# Tuning a minibinder against a Croceibacter DinB-like protein

The target is a DinB-like domain-containing protein from Croceibacter.

Target sequence: MKKSIIKSLQYTLNKSTDLLTQIDSDSYINNTVGPFYSSVGSHIRHTLDFLNCILNSIENNNDIDLTLRNRDEAISKNKYKAIEEVDSIKNRLDNIKNIEDIVYVIDDCGTGKIGINYTLESILAQANSHTIHHFASISFILYQLNIDYEIKGFGYNATTPIPKRKGI

Starting binder sequence: NDDDDGLDTDALTEEQFQALKNFQKALATFIDFLKAEHPDKSAEITALFKSLRAAFRRKLREAQQ

Predicted complex (target, then binder):
């Protein structure tokens, strides 16, 4: 079976569904954990907004402007809507045909807007890393809330060794 | 240590690991359902299912002997 960034990103997104089915809705929206007081729901929404920005742009034959992301606040407050949106995004990813195509991406990397020529597969690889970044934040939130979930390697890049629980 | 630090999920069989995941999914579903039906009992429902989760994980830890 041929490996692709599409399959890797879908594999990563499956971990979000797996998490969301294992935690209750009050845990999903809980925003009491410092230092940022963001919820699991907020991190999921940021992940999906990033992916929706990419998909909406390429489906409409537009440049990808990461500074103009739509904010679907219903996602941050309703884990069942988040699960539906993950499924929708996974299906839309299957429709991408020419991942080697050049796409123009506008982003703010900390010093104002810049434009960068990407391949589509490169911006999707960035989306995969962006997703794992938010998973790491989610894992810290759930740890502080004492909420258990069973997903091996959640919040870690595939190339990062997973520390043992004690005595790393 | 009240965080169930004694359970080593890497030592579980695949069947036991899947049972633990299914248990977590069932708890999440029932918590959401009961809180929707009894919104004034939210704290009590949370405490009940925390206790139940701790008991289930304790039994799995004991099986790792």
């Amino acid at each position: 079976m041929k490996k692709s960034i599409i399959k890797s990103l879908q594999y990563t997104l499956n971990k979000s569904t797996d998490l969301l089915t294992q935690i209750d809705s009050d845990s999903y929206i809980n925003n009491t954990v410092g230092p940022f007081y963001s919820s699991v729901g907020s991190h999921i929404r940021h992940t999906l907004d990033f992916l929706n920005c990419i998909l909406n742009s390429i489906e409409n034959n537009n440049d990808i402007d990461l500074t103009l992301r739509n904010r679907d606040e219903a996602i941050s407050k309703n884990k069942y809507k988040a699960i539906e949106e993950v499924d929708s995004i996974k299906n839309r990813l299957d429709n991408i045909k020419n991942i080697e195509d050049i796409v123009y991406v506008i982003d703010d990397c900390g010093t104002g807007k810049i434009g960068i020529n990407y391949t589509l597969e490169s911006i999707l690889a960035q989306a995969n890393s962006h997703t794992i970044h938010h998973f790491a934040s989610i894992s810290f939130i759930l740890y502080q809330l004492n909420i258990d979930y069973e997903i091996k390697g959640f919040g870690y890049n595939a190339t990062t060794p997973i520390p043992k629980r004690k005595g790393i | 240590n009240d965080d169930d630090d004694g359970l080593d999920t890497d030592a579980l069989t695949e069947e036991q690991f899947q049972a633990l995941k299914n248990f977590q999914k069932a708890l999440a579903t029932f918590i959401d359902f009961l809180k929707a039906e009894h919104p004034d009992k939210s704290a009590e429902i949370t405490a009940l299912f925390k206790s139940l989760r701790a008991a289930f994980r304790r039994k799995l830890r004991e099986a790792q002997q």

All structures and binding effects described here are predicted by computation, not measured in a laboratory.

## Helix 1 and the target's acidic side chains

The first variant is D8N/F17R/K21R. Binder loop residue D8 has no lasting contact, while on helix 1, F17 rests against target E150 and K152, and K21 touches target E150 and forms a salt bridge with D18. The variant is predicted to bind far worse than the starting design, which remains the reference. No reliable pose emerges, so contacts cannot explain the loss.

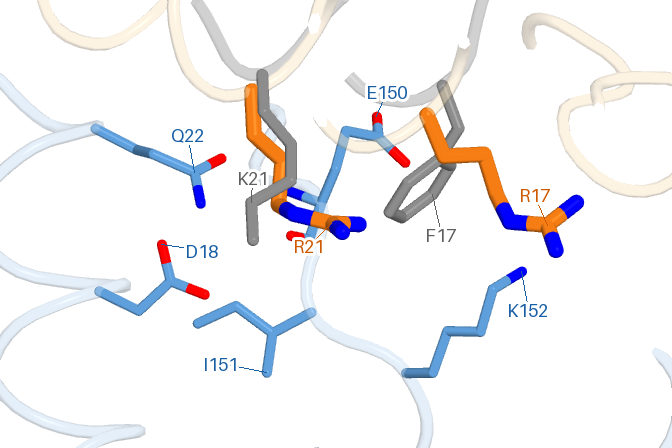
F17R and K21R overlaid on the reference pose near target D18, E150 and K152, with old side chains gray, new ones orange and target residues blue. In every panel, a dashed line is a polar contact in that particular model; the text follows the consensus of the predictions, so the two can differ.

K21R/K35R/R53K swaps basic residues: K21 pairs with target D18, K35 pairs with target D26, and R53, on helix 2, leans on target D148. The calculation strongly disfavors it and cannot place the binder with confidence. Every charge is preserved, which suggests that side-chain reach and shape also matter.

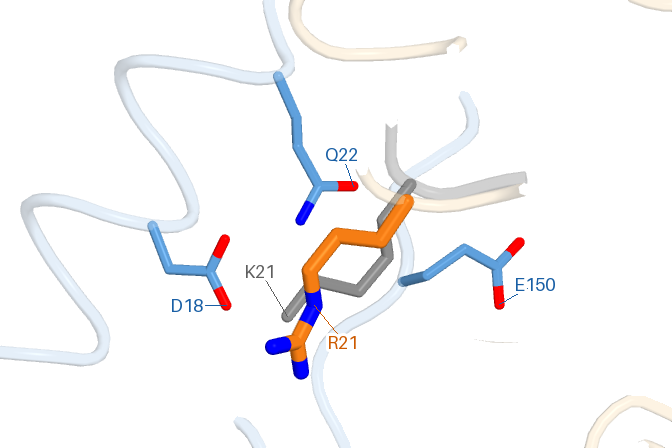
K21R beside target D18, Q22 and E150.

Q24N/K35R shortens the glutamine lying against target Q22 and D148 and replaces the lysine paired with target D26. This is expected to hurt. N24 hydrogen-bonds to target Q22 but leaves D148, and R35 bridges target D24 and D26. The apparent gains do not account for the outcome.

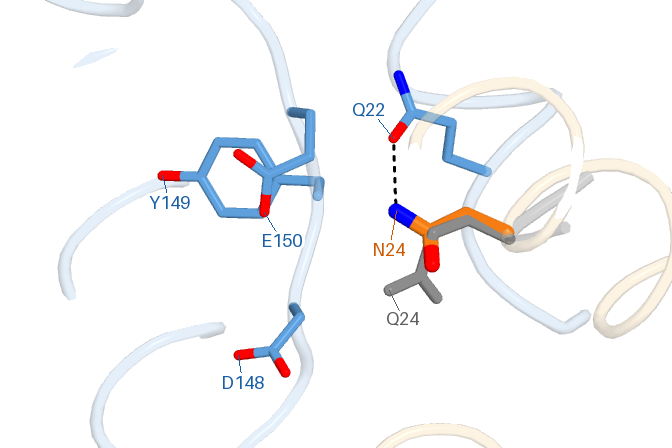
Q24N near target Q22 and D148.

## Binder D32 and the arginines of helix 2

In K25R/D32N/R57Y, all the original residues form salt bridges: K25 with target D18, D32 with target K79, and R57 with target D148 and E150. D32 also hydrogen-bonds to target S25 and Y80. The mutations are predicted to destabilize the complex greatly, leaving its geometry uncertain. Neutralizing positions 32 and 57 may remove attractions at separate parts of the site.

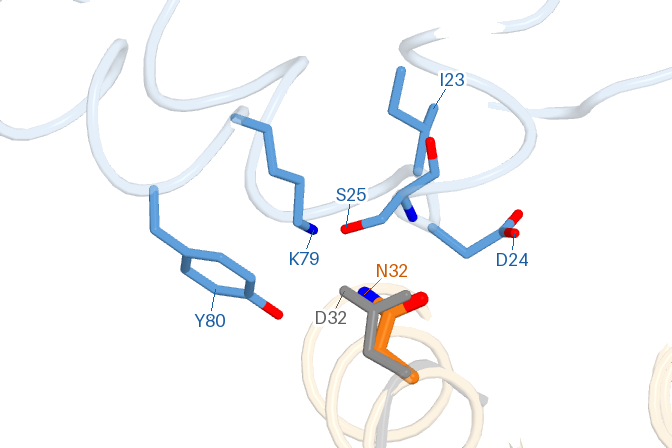
D32N overlaid on the reference pose near target S25, K79 and Y80.

D4W/A28E/D32N alters the same aspartate, along with D4, which grazes target R165, and A28, which sits against target Q22 and I23. Predicted binding is far worse, with no dependable pose. Besides the cost of neutralizing D32, a glutamate might be crowded where alanine fits, or repelled by target D24.

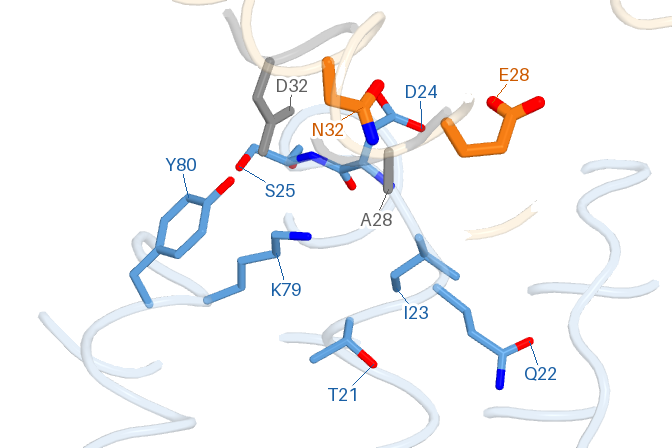
A28E and D32N overlaid on the reference pose near target Q22, I23, D24 and K79.

D32L/R53M puts hydrophobic side chains in place of the aspartate bonded to target S25, K79 and Y80 and the arginine against target D148. It is expected to hurt badly, and no clear binding mode results. Neither replacement offers charge or strong hydrogen bonding, probably a poor match for this polar surface.

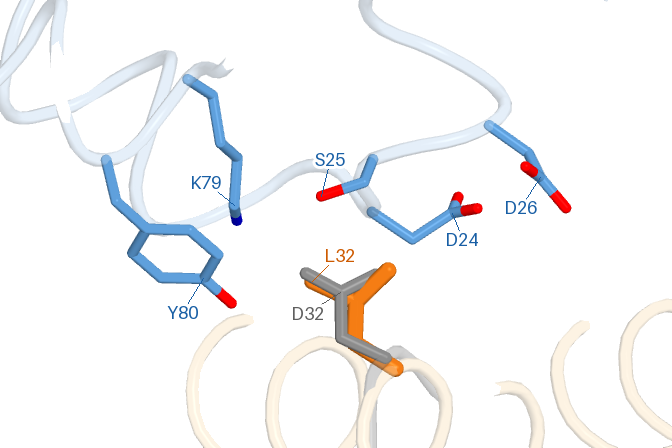
D32L overlaid on the reference pose near target S25, K79 and Y80.

F17Y/R57A adds a hydroxyl to the ring beside target E150 and K152 and truncates the arginine bridging target D148 and E150. The pair is heavily disfavored by the calculation. Without a trustworthy pose, the loss of R57's charge is a plausible cause, though the tyrosine may contribute.

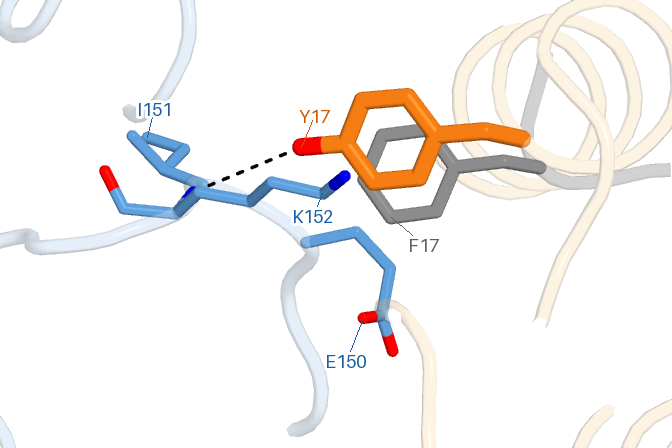
F17Y beside target E150, I151 and K152.

Q24L/D32H replaces the glutamine against target Q22 and D148 and the aspartate paired with target K79. The variant is predicted to bind much worse, and its placement is unresolved. Leucine has no polar group, and histidine likely cannot reproduce the carboxylate's bonds.

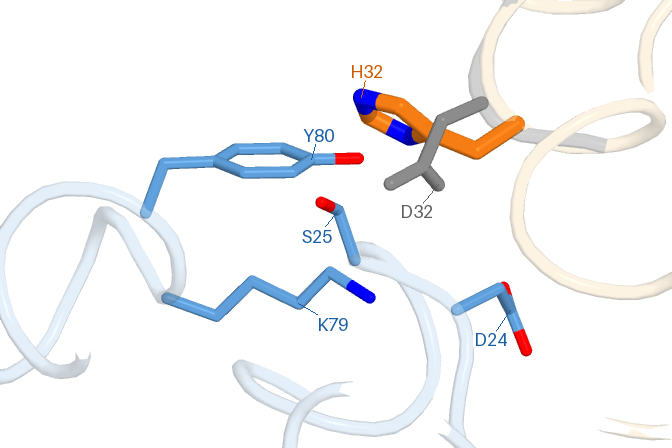
D32H overlaid on the reference pose near target D24, S25, K79 and Y80.

## Around target Q22 and D24

Q24N/K35R/F49K revisits the residues facing target Q22, D148 and D26 and also changes F49, a helix 2 residue without a steady partner. The calculation favors this variant, and it becomes the reference. N24 and R35 make the same contacts as in Q24N/K35R, while K49 forms a salt bridge with target D24. Since that pair alone is disfavored, F49K makes the difference, probably by bringing positive charge to an aspartate that lies close to the binder's own acidic D32.

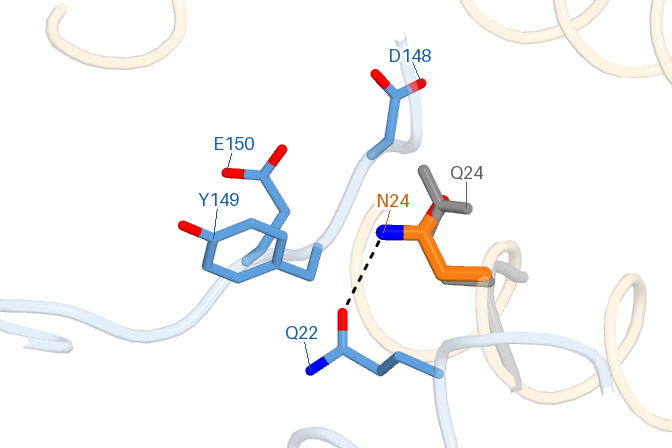
Q24N with target Q22, D148, Y149 and E150.

L20Q/D32L makes the leucine against target E150 polar and the aspartate at target S25 and Y80 hydrophobic. A large destabilization is predicted, with no settled pose. Losing D32's hydrogen bonds is again a likely cost, although L20Q cannot be separated from it.

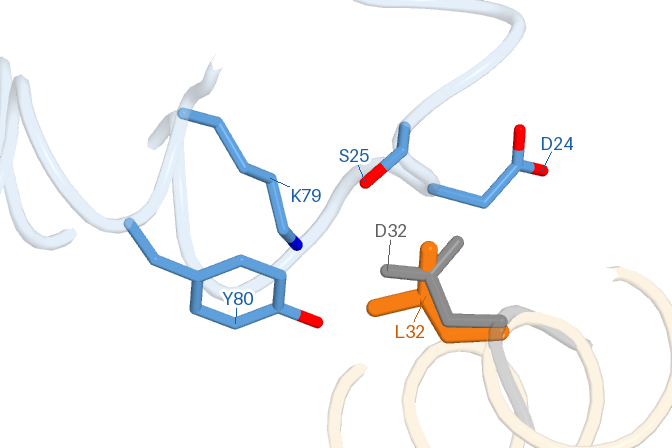
D32L overlaid on the reference pose beside target D24, S25 and Y80.

## Binder positions 20 and 21, facing target E150

L20F/K21R enlarges neighbors on helix 1. L20 touches target E150, and K21 pairs with target D18 while lying along Q22 and E150. Together the mutations are expected to help, and both enter the reference. F20 extends to target D148, and R21 keeps the lysine's contacts while adding a hydrogen bond to the backbone of target E150. These gains seem to outweigh a lost salt bridge between binder K25 and target D18.

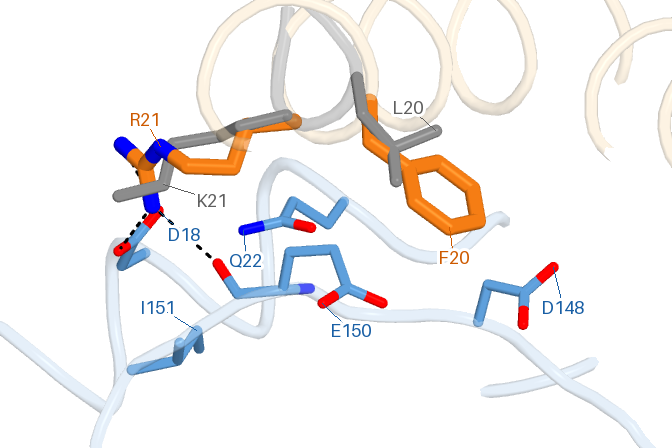
L20F and K21R among target D18, Q22, D148 and E150.

F20L/R53K removes the ring covering target D148 and E150 and shortens the arginine now paired with D148. The result is predicted to bind worse. K53 keeps the salt bridge and gains a hydrogen bond to the backbone of target N146, but binder positions 20 and 24 lose touch with target D148. Reduced packing is a reasonable explanation.

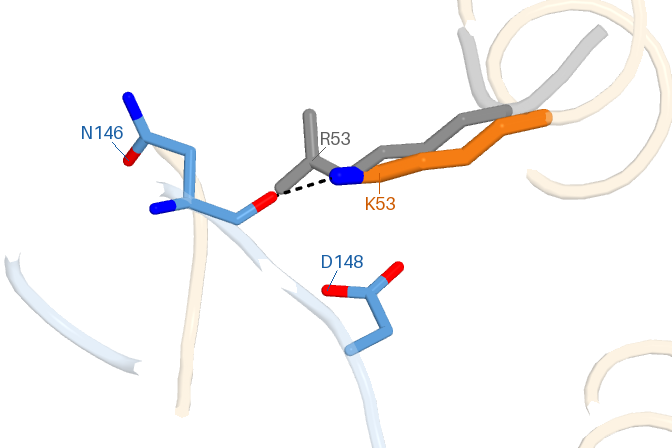
R53K beside target N146 and D148.

F20I/R21M replaces that same ring and the arginine linking target D18 to the E150 backbone. The calculation disfavors this by a wide margin. I20 reaches only target E150, and M21 merely brushes target Q22 and E150. Losing both ring coverage and the arginine's polar bonds probably explains the drop.

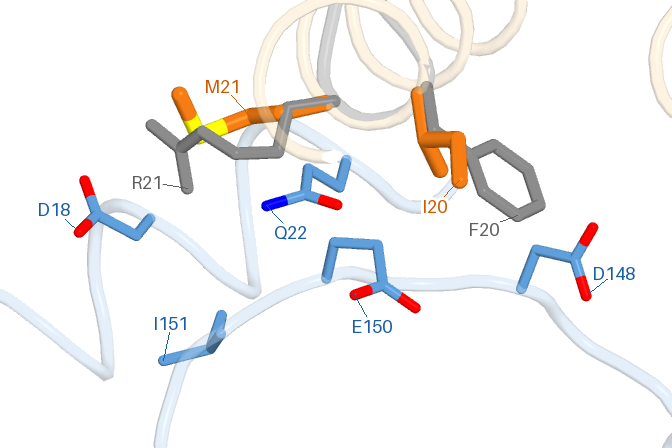
F20I and R21M near target D18, Q22, D148 and E150.

T9Y/R21K/D32G changes a loop threonine that skims target E150, the arginine paired with target D18, and the aspartate bonded to target S25 and Y80. It is expected to hurt severely, and no convincing complex forms in the model. Glycine removes D32's side chain and may also loosen helix 1.

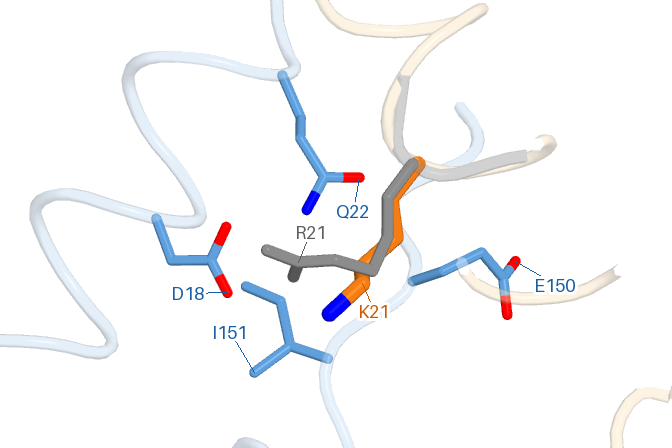
R21K overlaid on the reference pose near target D18, Q22 and E150.

In D10M/F20Y/A28H, the original D10 hydrogen-bonds to the backbone of target R165, F20 covers target D148 and E150, and A28 nestles against target I23 and D24. Predicted binding falls sharply, and the pose is uncertain. As with A28E, a larger residue may not fit at position 28, but neither mutation is tested alone.

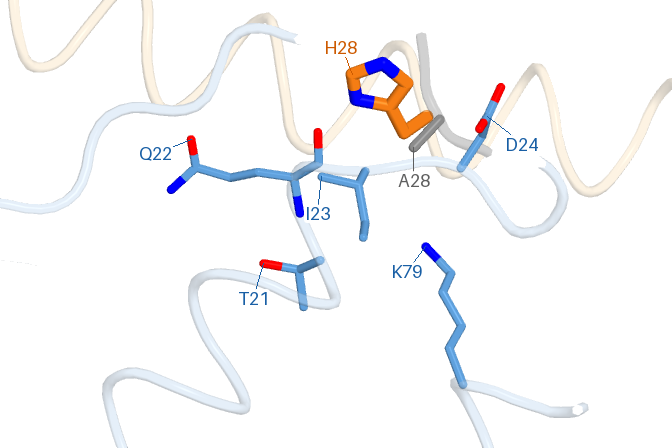
A28H beside target Q22, I23 and D24.

R21K/N24A alters the residues that hydrogen-bond to the target's E150 backbone and Q22, respectively. It is predicted to destabilize the complex substantially. K21 retains only the salt bridge to target D18, and A24 touches target Q22 without bonding to it. Binder K25 regains its bridge to target D18, so charge pairing apparently cannot replace the lost hydrogen bonds and packing.

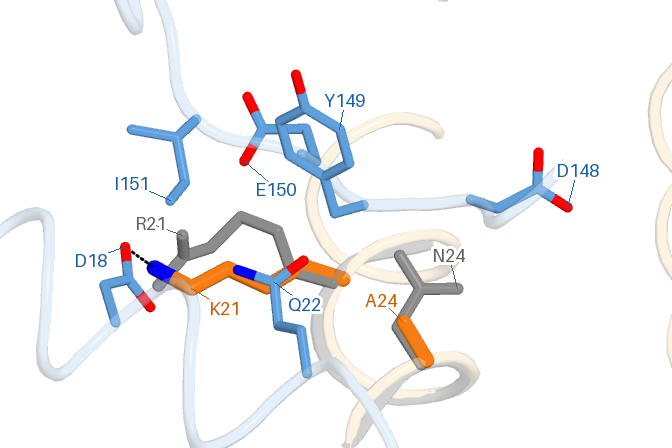
R21K and N24A near target D18, Q22, D148 and E150.

## The two ends of helix 1

R21Y/D32Q/R35E changes the binder's partners for target D18, for S25 and Y80, and for D26, respectively. The variant is strongly disfavored by the calculation and has no well-defined pose. E35 would face a like charge at target D26, plausibly compounding the loss of charge at the other positions.

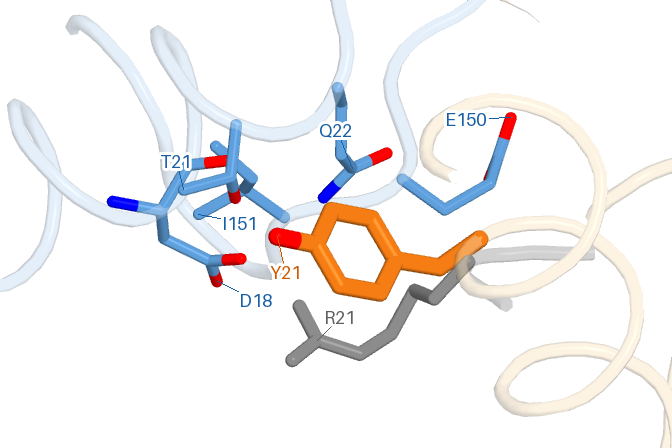
R21Y overlaid on the reference pose near target D18, Q22 and E150.

E14Y/D32H removes an acid toward each end of the helix: E14 pairs with target K152, and D32 bonds to target S25 and Y80. Far weaker binding is predicted, with no credible placement. This fits a need for aspartate at position 32, though losing E14's salt bridge may also count.

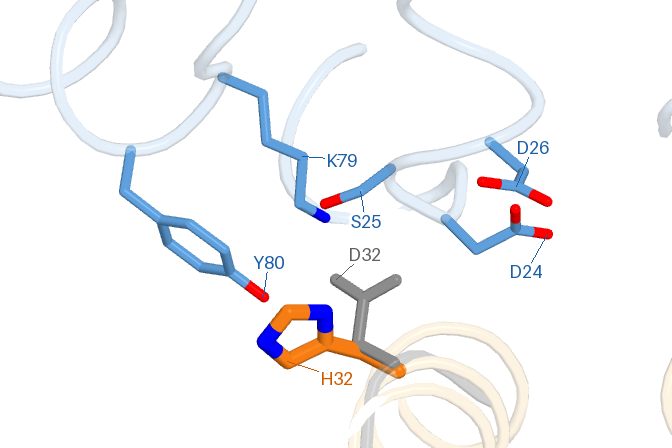
D32H overlaid on the reference pose beside target S25, K79 and Y80.

D8N/F17R/A26K changes F17, which lies against target E150 and K152, plus D8 and A26, which lack steady contacts. The variant is predicted to stabilize the complex and becomes the reference. R17 forms a salt bridge with target E150, N8 only grazes target R165, and K26 finds no lasting partner. The new bridge is the likeliest benefit, even though binder R21 loses its own with target D18. D8N and F17R also appear in the strongly disfavored first variant, so their effect seems to depend on the surrounding sequence.

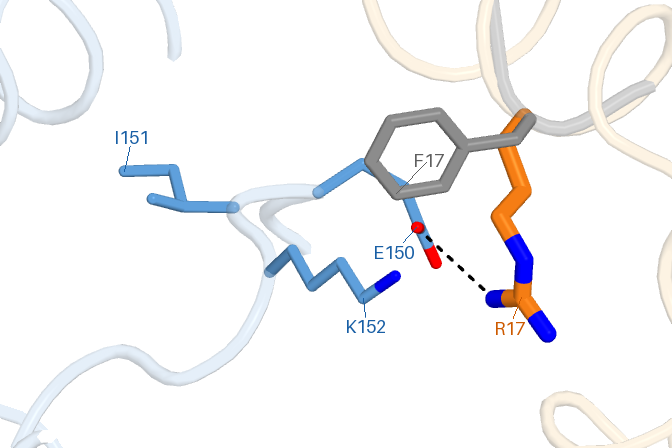
F17R beside target E150, I151 and K152.

## The whole interface

The best design overall carries D8N/F17R/L20F/K21R/Q24N/A26K/K35R/F49K. It is predicted to bind far better than the starting design, and its interface is modelled with confidence.

Final sequence: NDDDDGLNTDALTEEQRQAFRNFNKKLATFIDFLRAEHPDKSAEITALKKSLRAAFRRKLREAQQ

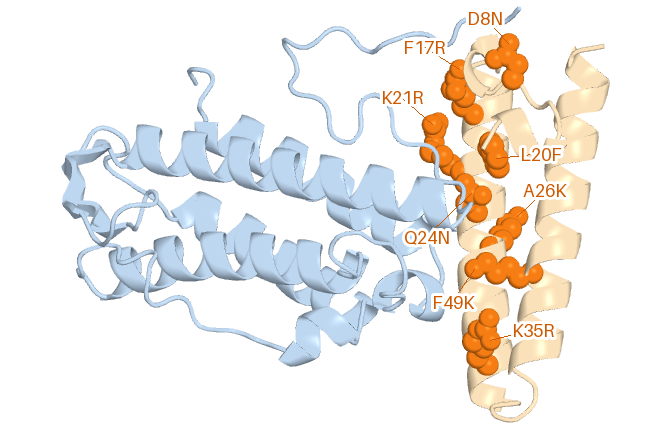
The final complex, with the target pale blue, the binder pale orange and the mutated side chains as orange spheres.

The predictions favor a binder that meets this target's acidic surface with basic side chains: R17 at target E150, R35 at target D26, K49 at target D24, and R53 and R57 at target D148. Of these, only K49 has its benefit isolated by a direct comparison. In the middle of helix 1, they favor a phenyl ring at position 20 across target D148 and E150, arginine at 21 along target Q22 and E150, and an amide at 24 beside target Q22. Farther along, they favor a small alanine at 28 and aspartate at 32, bonded to target S25, K79 and Y80.

The clearest change to avoid is replacing binder D32. Despite its closeness to target D24, every variant lacking it is predicted to bind far worse, although each carries other mutations too. With the same caveat, the calculations disfavor bulk at binder position 28, a smaller aliphatic residue at 20, and loss of positive charge at 21, 35, 53 or 57.